The binder covers a mostly helical face of a bacterial acyl carrier protein, where nonpolar side chains lie among polar and acidic ones. It is a 92-residue minibinder that meets this surface with its second and third helices.

Target sequence: MTNLTRDDVLQTVRRLIVEVVGDDLDMTGPIELATSFGRDLELESIEFVALAEKLQQHYGDAVDFTAWLADKDLDEIIALTVGDLVEYIAACRS

Starting binder: MSIREKAEEIVEEAKDKLRDYARNNKDGSEDAIKAFRKFFYEVFREVESIVKDIIKKYGDDDEEEDLHFLLKYLISLLSFYMDLLKILEAAQ

Predicted starting complex, target first:
Amino acid sequence: MTNLTRDDVLQTVRRLIVEVVGDDLDMTGPIELATSFGRDLELESIEFVALAEKLQQHYGDAVDFTAWLADKDLDEIIALTVGDLVEYIAACRS
Amino acid sequence: MSIREKAEEIVEEAKDKLRDYARNNKDGSEDAIKAFRKFFYEVFREVESIVKDIIKKYGDDDEEEDLHFLLKYLISLLSFYMDLLKILEAAQ
């Protein structure tokens, strides 16, 4: 998978996070691959669900976020990063 | 009835509500889909609140494992909703 594909996915993920969180995001700093959904963005469960729905709508049948999340234990979900999400999406598209 | 069984029952009742709503609103229009999405988020918020209260009131010393199962049930509810949403969107 090329860097351009991952960059495109990262750009999309950033945009959708902004759509979910809105102006509160200014308090977090830039969204990068190492950014954690729980610890850095401090997403509430409903915000994470909204993000998952937006991503599912955008990528369609190429991805299955609920199946991906269902295989994870609690520690893995709490520690999820933007990079983990980008890699999952990139792997599904290849 | 264990906490996990109580949480499962609440999540299954939520799935029934979603199924009934989807069955009654099959036209697949953009407005019907928006209304279904709004209904789901109301249901999700309510389910999470109820299950958290149950864990807080009846939880044992292993609260982390109870939260783990809560998370699994909420993911299951989300998966069920997304399956229904896909069916409704395909009906257009």

All structures and changes in binding described here come from computation, and none has been measured at the bench. Each mutant is built on the current lead, the best design up to that point, and compared with it.

Glu64, in the binder's third helix, rests against the target's Leu74 and close to its Asp75. What does E64R do?

Prediction: The modelled interaction gets stronger, and this mutant becomes the current lead. Arg64 keeps the Leu74 contact and forms a salt bridge with Asp75. The gain probably comes from turning repulsion between two acids into attraction.

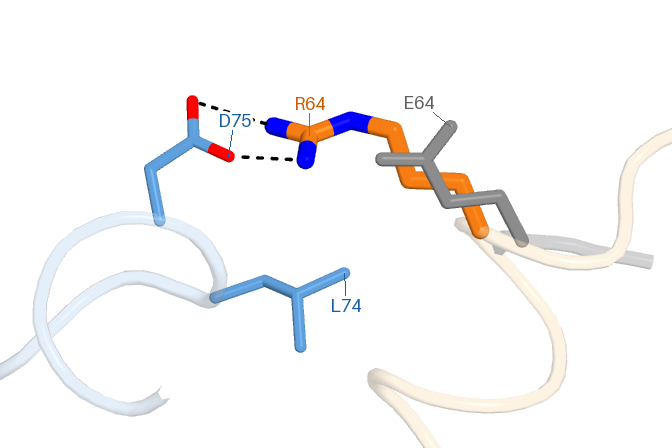
E64R beside the target's Leu74 and Asp75, with the old side chain in gray, the new one in orange and target residues in blue. Only one of the repeated predictions is pictured each time, with dashes for its possible hydrogen bonds; the text goes by what most predictions agree on, which may be fewer bonds.

Farther along that helix, Lys86 forms a salt bridge with Asp61 in a target loop. How does K86N fare?

Prediction: It ranks worse, so Lys86 stays. Asn86 makes no lasting contact, and the binder's Lys72 loses a hydrogen bond to the backbone of target Ala70. Binder Glu89 gains one to target Gln57, but this apparently cannot make up for the lost bonds.

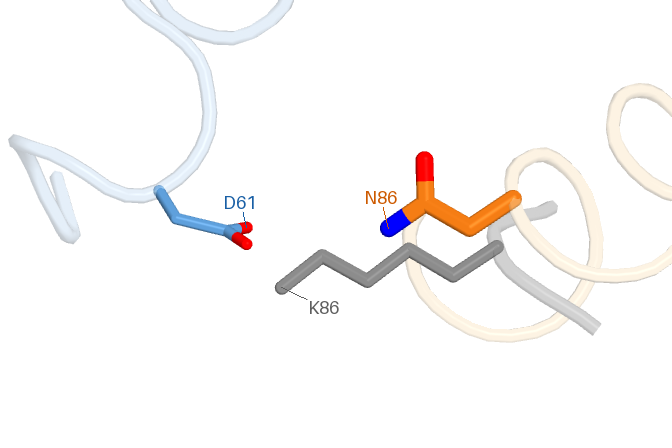
K86N with the target's Asp61.

Phe44, in the binder's second helix, lies against the target's Ile46 and Val49. In the third helix, Ser79 touches target Thr66, while Tyr81 both leans on and hydrogen-bonds to target Glu53. What follows from F44W, S79Q and Y81K together?

Prediction: The mutant underperforms badly in silico and is dropped. It has no reliable binding pose, so its contacts cannot be read. The larger tryptophan may crowd the interface, or lysine may be a poor replacement for the tyrosine ring, but the effects cannot be separated.

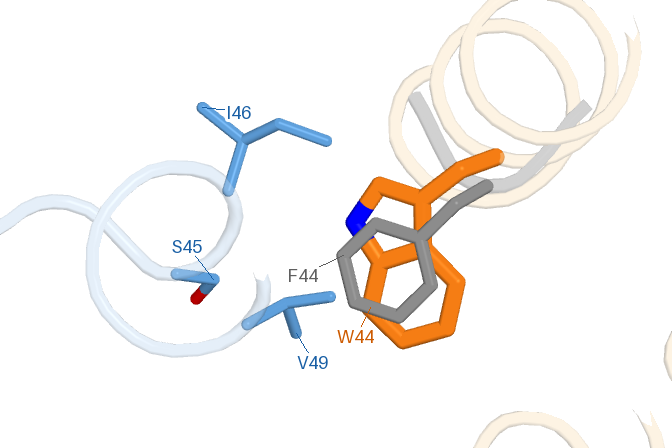
F44W laid onto the earlier design's pose, with the target's Ser45, Ile46 and Val49.

The binder's Arg45, in helix two, only grazes target Ile46, and its His68, in helix three, sits against target Asp73 and Leu74. What is the effect of R45V with H68E?

Prediction: This pair ranks better and is carried forward. Val45 settles against Ile46, Glu68 keeps only the Leu74 contact, and binder Leu71 now meets Leu74 too. Meanwhile, binder Tyr41 loses contact with target Val49, and Lys72 loses its bond to the target backbone. Closer nonpolar packing could explain the gain, though neither substitution can be credited alone.

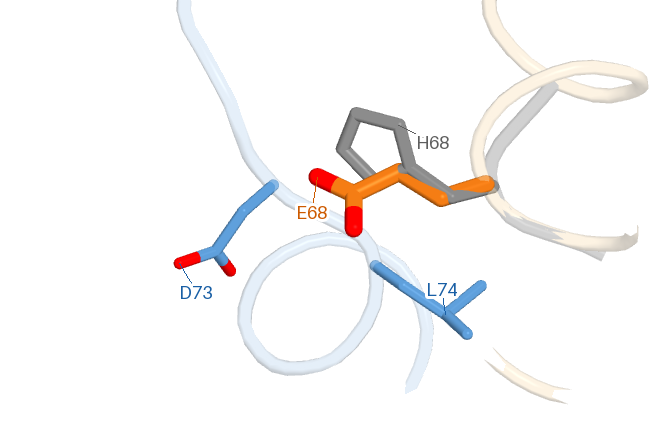
H68E with the target's Asp73 and Leu74.

Ile55, in the binder's second helix, has no regular contact with the target, whereas Leu71, in the third, nestles against target Leu74 and Ile77. How does a mutant with I55F and L71V compare?

Prediction: It outperforms the current lead in silico and replaces it. Phe55 stays off the interface, Val71 only brushes Leu74 and Ile77, and binder Leu67 gains a contact with Leu74. The helix may be seated a little differently, but the contacts offer no clear explanation.

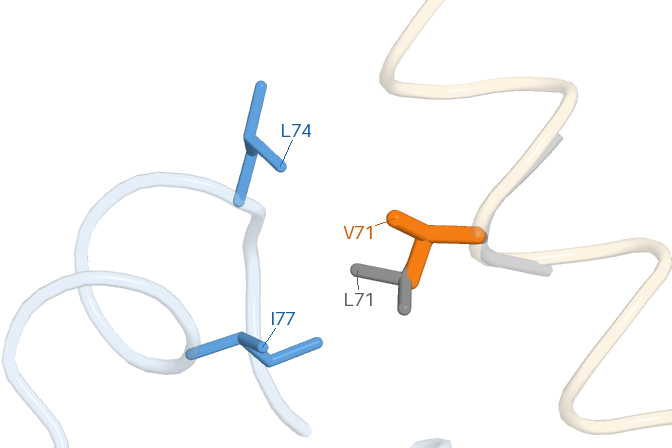
L71V with the target's Leu74 and Ile77.

Along the binder's third helix, Leu67 touches target Leu74, Leu70 has no steady partner on the target, and Ser79 touches target Thr66. What happens with L67F, L70F and S79D?

Prediction: The modelled interaction gets weaker, and the current lead stands. Phe67 still meets Leu74, and Phe70 remains out of contact. Asp79 touches Thr66 and hydrogen-bonds to it, but also comes close to the target's Asp64. Repulsion between these acids is a plausible cause, although the two new rings may contribute.

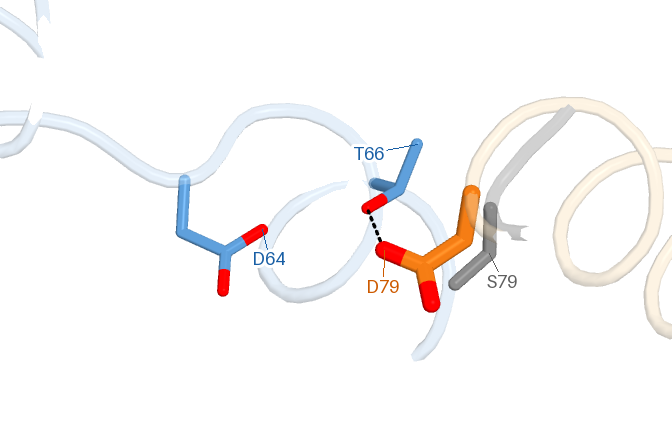
S79D with the target's Asp64 and Thr66.

The binder's Arg64 pairs with target Asp75 and, like Glu68, touches target Leu74. Its Tyr81 is hydrogen-bonded to target Glu53. Where do R64N, E68P and Y81I leave the design?

Prediction: It ranks far worse, has no dependable pose and is discarded. Asparagine cannot form the salt bridge, proline tends to disrupt a helix, and isoleucine has no side-chain hydrogen-bond donor. Any or all of these could be responsible.

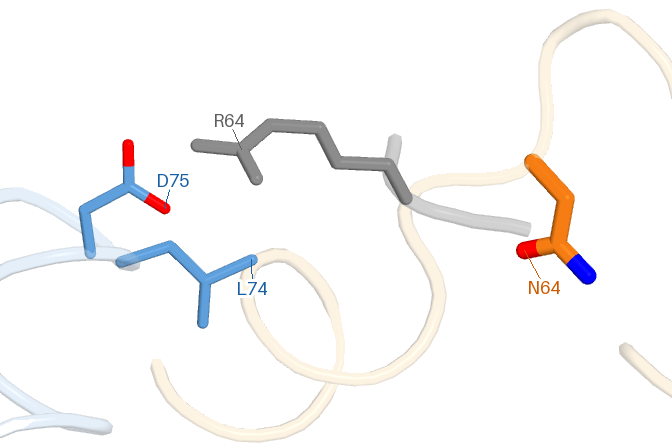
R64N placed on the earlier design's pose, with the target's Leu74 and Asp75.

Also in the binder's third helix, Leu78 contacts target Val49 and Thr66, Tyr81 lies against target Glu53, and Glu89 just reaches target Gln57. What comes of L78I, Y81Q and E89R?

Prediction: The modelled interaction gets much weaker, and none of the three is kept. Ile78 and Arg89 retain their predecessors' contacts. Gln81 still hydrogen-bonds to Glu53 but no longer packs against it. Elsewhere, binder Ile75 gains target Thr66 and binder Tyr41 loses target Ala50. The tyrosine ring at 81 may therefore matter beyond its hydrogen bond, though the other substitutions cloud that inference.

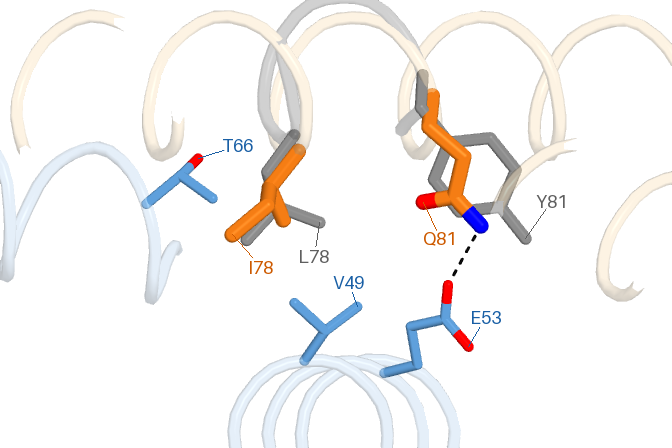
L78I and Y81Q with the target's Val49, Glu53 and Thr66.

Glu48, in the binder's second helix, hydrogen-bonds to target Ser45, and Ile75, in the third, fits against target Leu69 and Ala70. How does the design respond to E48H and I75W?

Prediction: It underperforms by a wide margin in silico, so the current lead is unchanged. No trustworthy pose emerges. Tryptophan may be too bulky for the space isoleucine fills, and histidine may not reproduce the bond to Ser45.

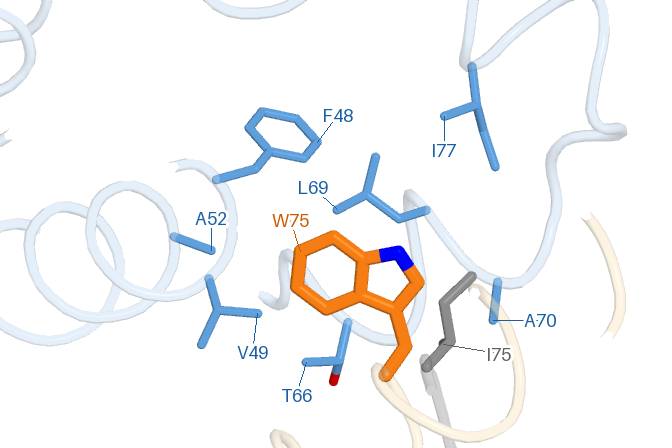
I75W among the target's Phe48, Val49, Ala52, Thr66, Leu69, Ala70 and Ile77.

The binder's Arg64 lies on target Leu74 and forms a salt bridge with Asp75. What does R64P do on its own?

Prediction: The mutant ranks worse, and arginine is retained. Pro64 keeps neither contact. Proline may also disturb the helix, but together with E64R, this result suggests that a long, positive side chain suits the site.

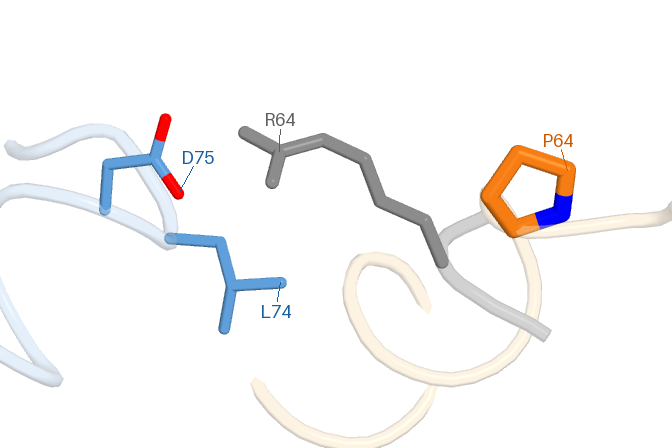
R64P with the target's Leu74 and Asp75.

The binder's Val45 rests on target Ile46, while Tyr73, in helix three, makes no consistent target contact. What is the result of V45R with Y73F?

Prediction: The ranking is essentially unchanged, and the current lead keeps its place. Arg45 also rests on Ile46, Phe73 stays off the interface, and binder Tyr41 regains target Val49. The carbon stem of arginine seems able to stand in for valine.

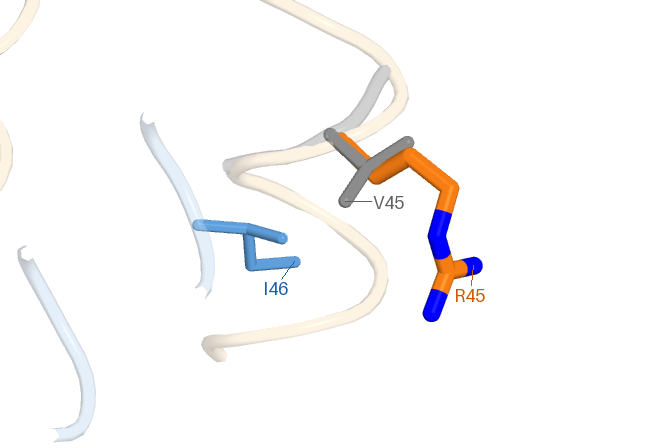
V45R with the target's Ile46.

In the binder's third helix, Ile75 contacts target Leu69 and Ala70, and Leu85 skims target Glu53 and Gln57. How do I75M and L85T perform together?

Prediction: They underperform in silico and are set aside. Met75 keeps Leu69 but trades Ala70 for Thr66, and Thr85 falls out of contact. Flexible methionine may fit less snugly than branched isoleucine, or the light contacts of Leu85 may be useful.

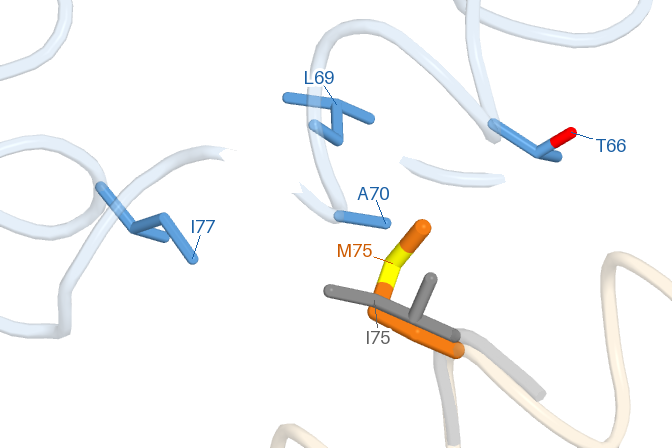
I75M with the target's Thr66, Leu69, Ala70 and Ile77.

Glu42 and Lys57 in the binder's second helix, and Ile87 in its third, all lack a steady contact with the target. What do E42D, K57E and I87E do?

Prediction: The modelled interaction gets stronger, making this mutant the current lead. None of the new residues engages the target either, so contacts do not explain the gain. An indirect effect on the binder's own helices is possible.

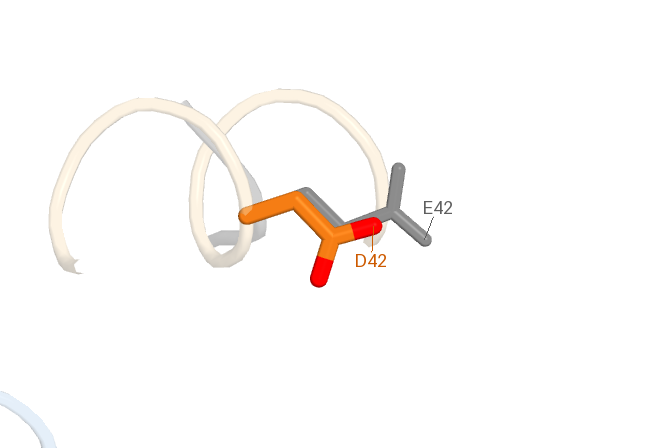
E42D, with no target residue near enough to be drawn.

The binder's Val45 touches target Ile46, Glu68 touches target Leu74, and Leu78 touches target Val49 and Thr66. How does the combination of V45R, E68R and L78F rank?

Prediction: It ranks better, and all three are carried forward. Arg45 and Arg68 keep the same partners, while Phe78 extends across Val49, Ala52, Glu53 and Thr66. Binder Tyr41 also picks up target Val49, and Met82 picks up Thr66. The ring's broader coverage is a likely contributor, and Arg68 may suit the acidic surroundings, but neither is tested alone.

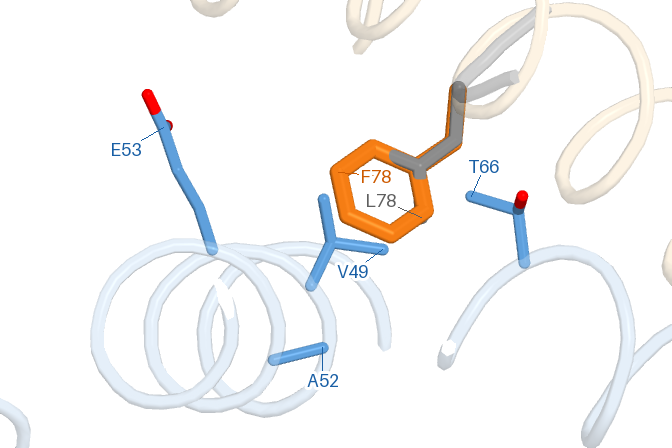
L78F with the target's Val49, Ala52, Glu53 and Thr66.

Tyr41, in the binder's second helix, covers target Ile46, Val49 and Ala50 and hydrogen-bonds to Glu53. In the third, Arg64 meets target Leu74 and Asp75, and Met82 contacts target Glu53, Gln56 and Thr66. What follows from Y41A, R64E and M82H?

Prediction: The modelled interaction gets far weaker, with no convincing pose, and the mutant is dropped. Alanine removes a broad ring and its hydrogen bond, glutamate restores the like charge near Asp75, and histidine replaces a pliable nonpolar chain. The losses may well add up.

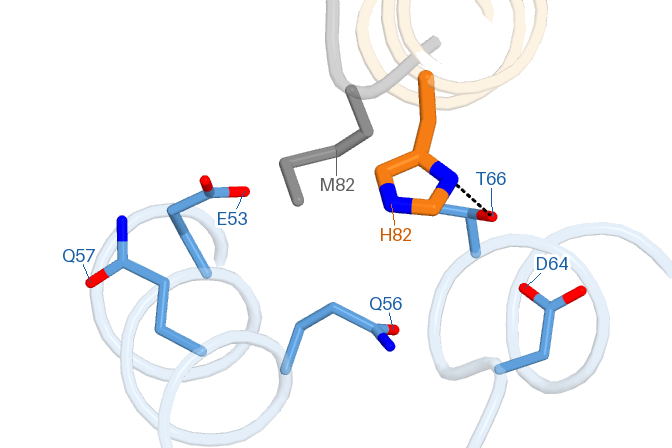
M82H with the target's Glu53, Gln56, Gln57, Asp64 and Thr66.

The binder's Glu48 and Tyr81 hydrogen-bond to target Ser45 and Glu53, respectively, and Met82 lies against target Glu53, Gln56 and Thr66. What happens with E48Q, Y81F and M82Y?

Prediction: The mutant underperforms severely in silico and is not kept. Its pose is too uncertain to reveal contacts. Phe81 lacks the hydroxyl that bonds to Glu53, neutral Gln48 may hold Ser45 less well, and Tyr82 may be too large.

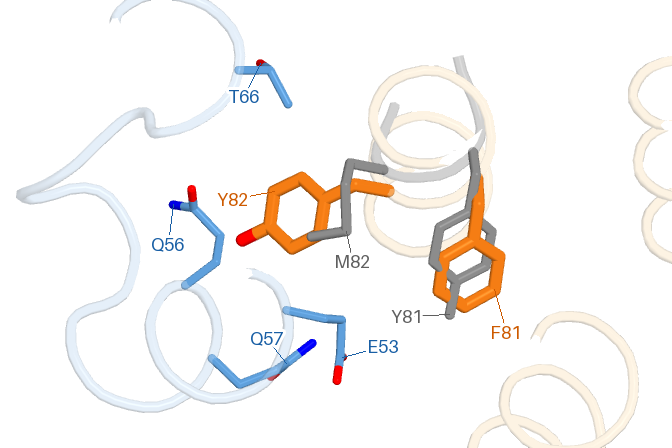
M82Y and Y81F with the target's Glu53, Gln56, Gln57 and Thr66.

The best design overall is the lead produced by V45R, E68R and L78F. It ranks far better than the start and has a confidently predicted interface. Its net substitutions are E42D, I55F, K57E, E64R, H68R, L71V, L78F and I87E, with position 45 back at arginine.

Final binder: MSIREKAEEIVEEAKDKLRDYARNNKDGSEDAIKAFRKFFYDVFREVESIVKDIFKEYGDDDEREDLRFLVKYLISLFSFYMDLLKELEAAQ

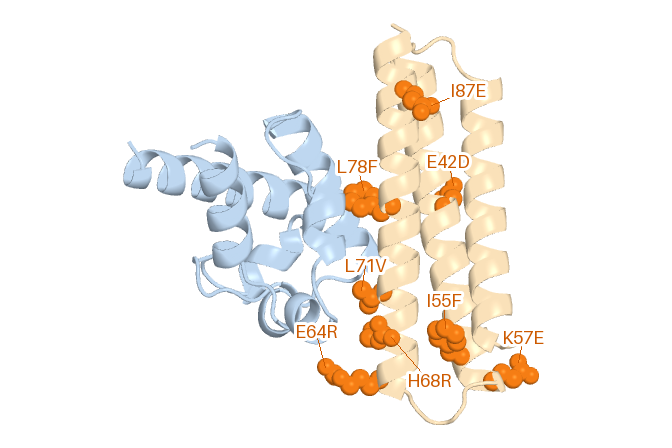
The whole final complex, with the target in pale blue, the binder in pale orange and side chains that differ from the start as orange spheres.

For this target, the predictions favor nonpolar coverage secured by a few polar bonds. The binder's Phe40, Tyr41, Phe44 and Phe78 bring aromatic rings to the patch around target Val49. Ile75 supplies a branched side chain for target Leu69 and Ala70, and Met82 a flexible one beside Gln56 and Thr66. Leu67, Val71 and the stems of Arg64 and Arg68 surround target Leu74, while binder position 45 accepts valine or arginine against Ile46.

Target Glu53 takes a salt bridge from binder Arg37 and hydrogen bonds from Tyr41 and Tyr81, and target Ser45 pairs with binder Glu48. The clearest evidence, from single substitutions, favors arginine at binder position 64, facing Asp75, and lysine at 86, although its bridge to Asp61 is not among the final design's contacts.

The predictions argue against acid or proline at binder position 64. More tentatively, since these changes come only in combinations, they disfavor acid at 79, tryptophan at 44 or 75, and replacing Tyr41, Glu48 or Met82. Every mutant that gives up Tyr81 ranks far worse, which suggests keeping both its ring and its hydroxyl.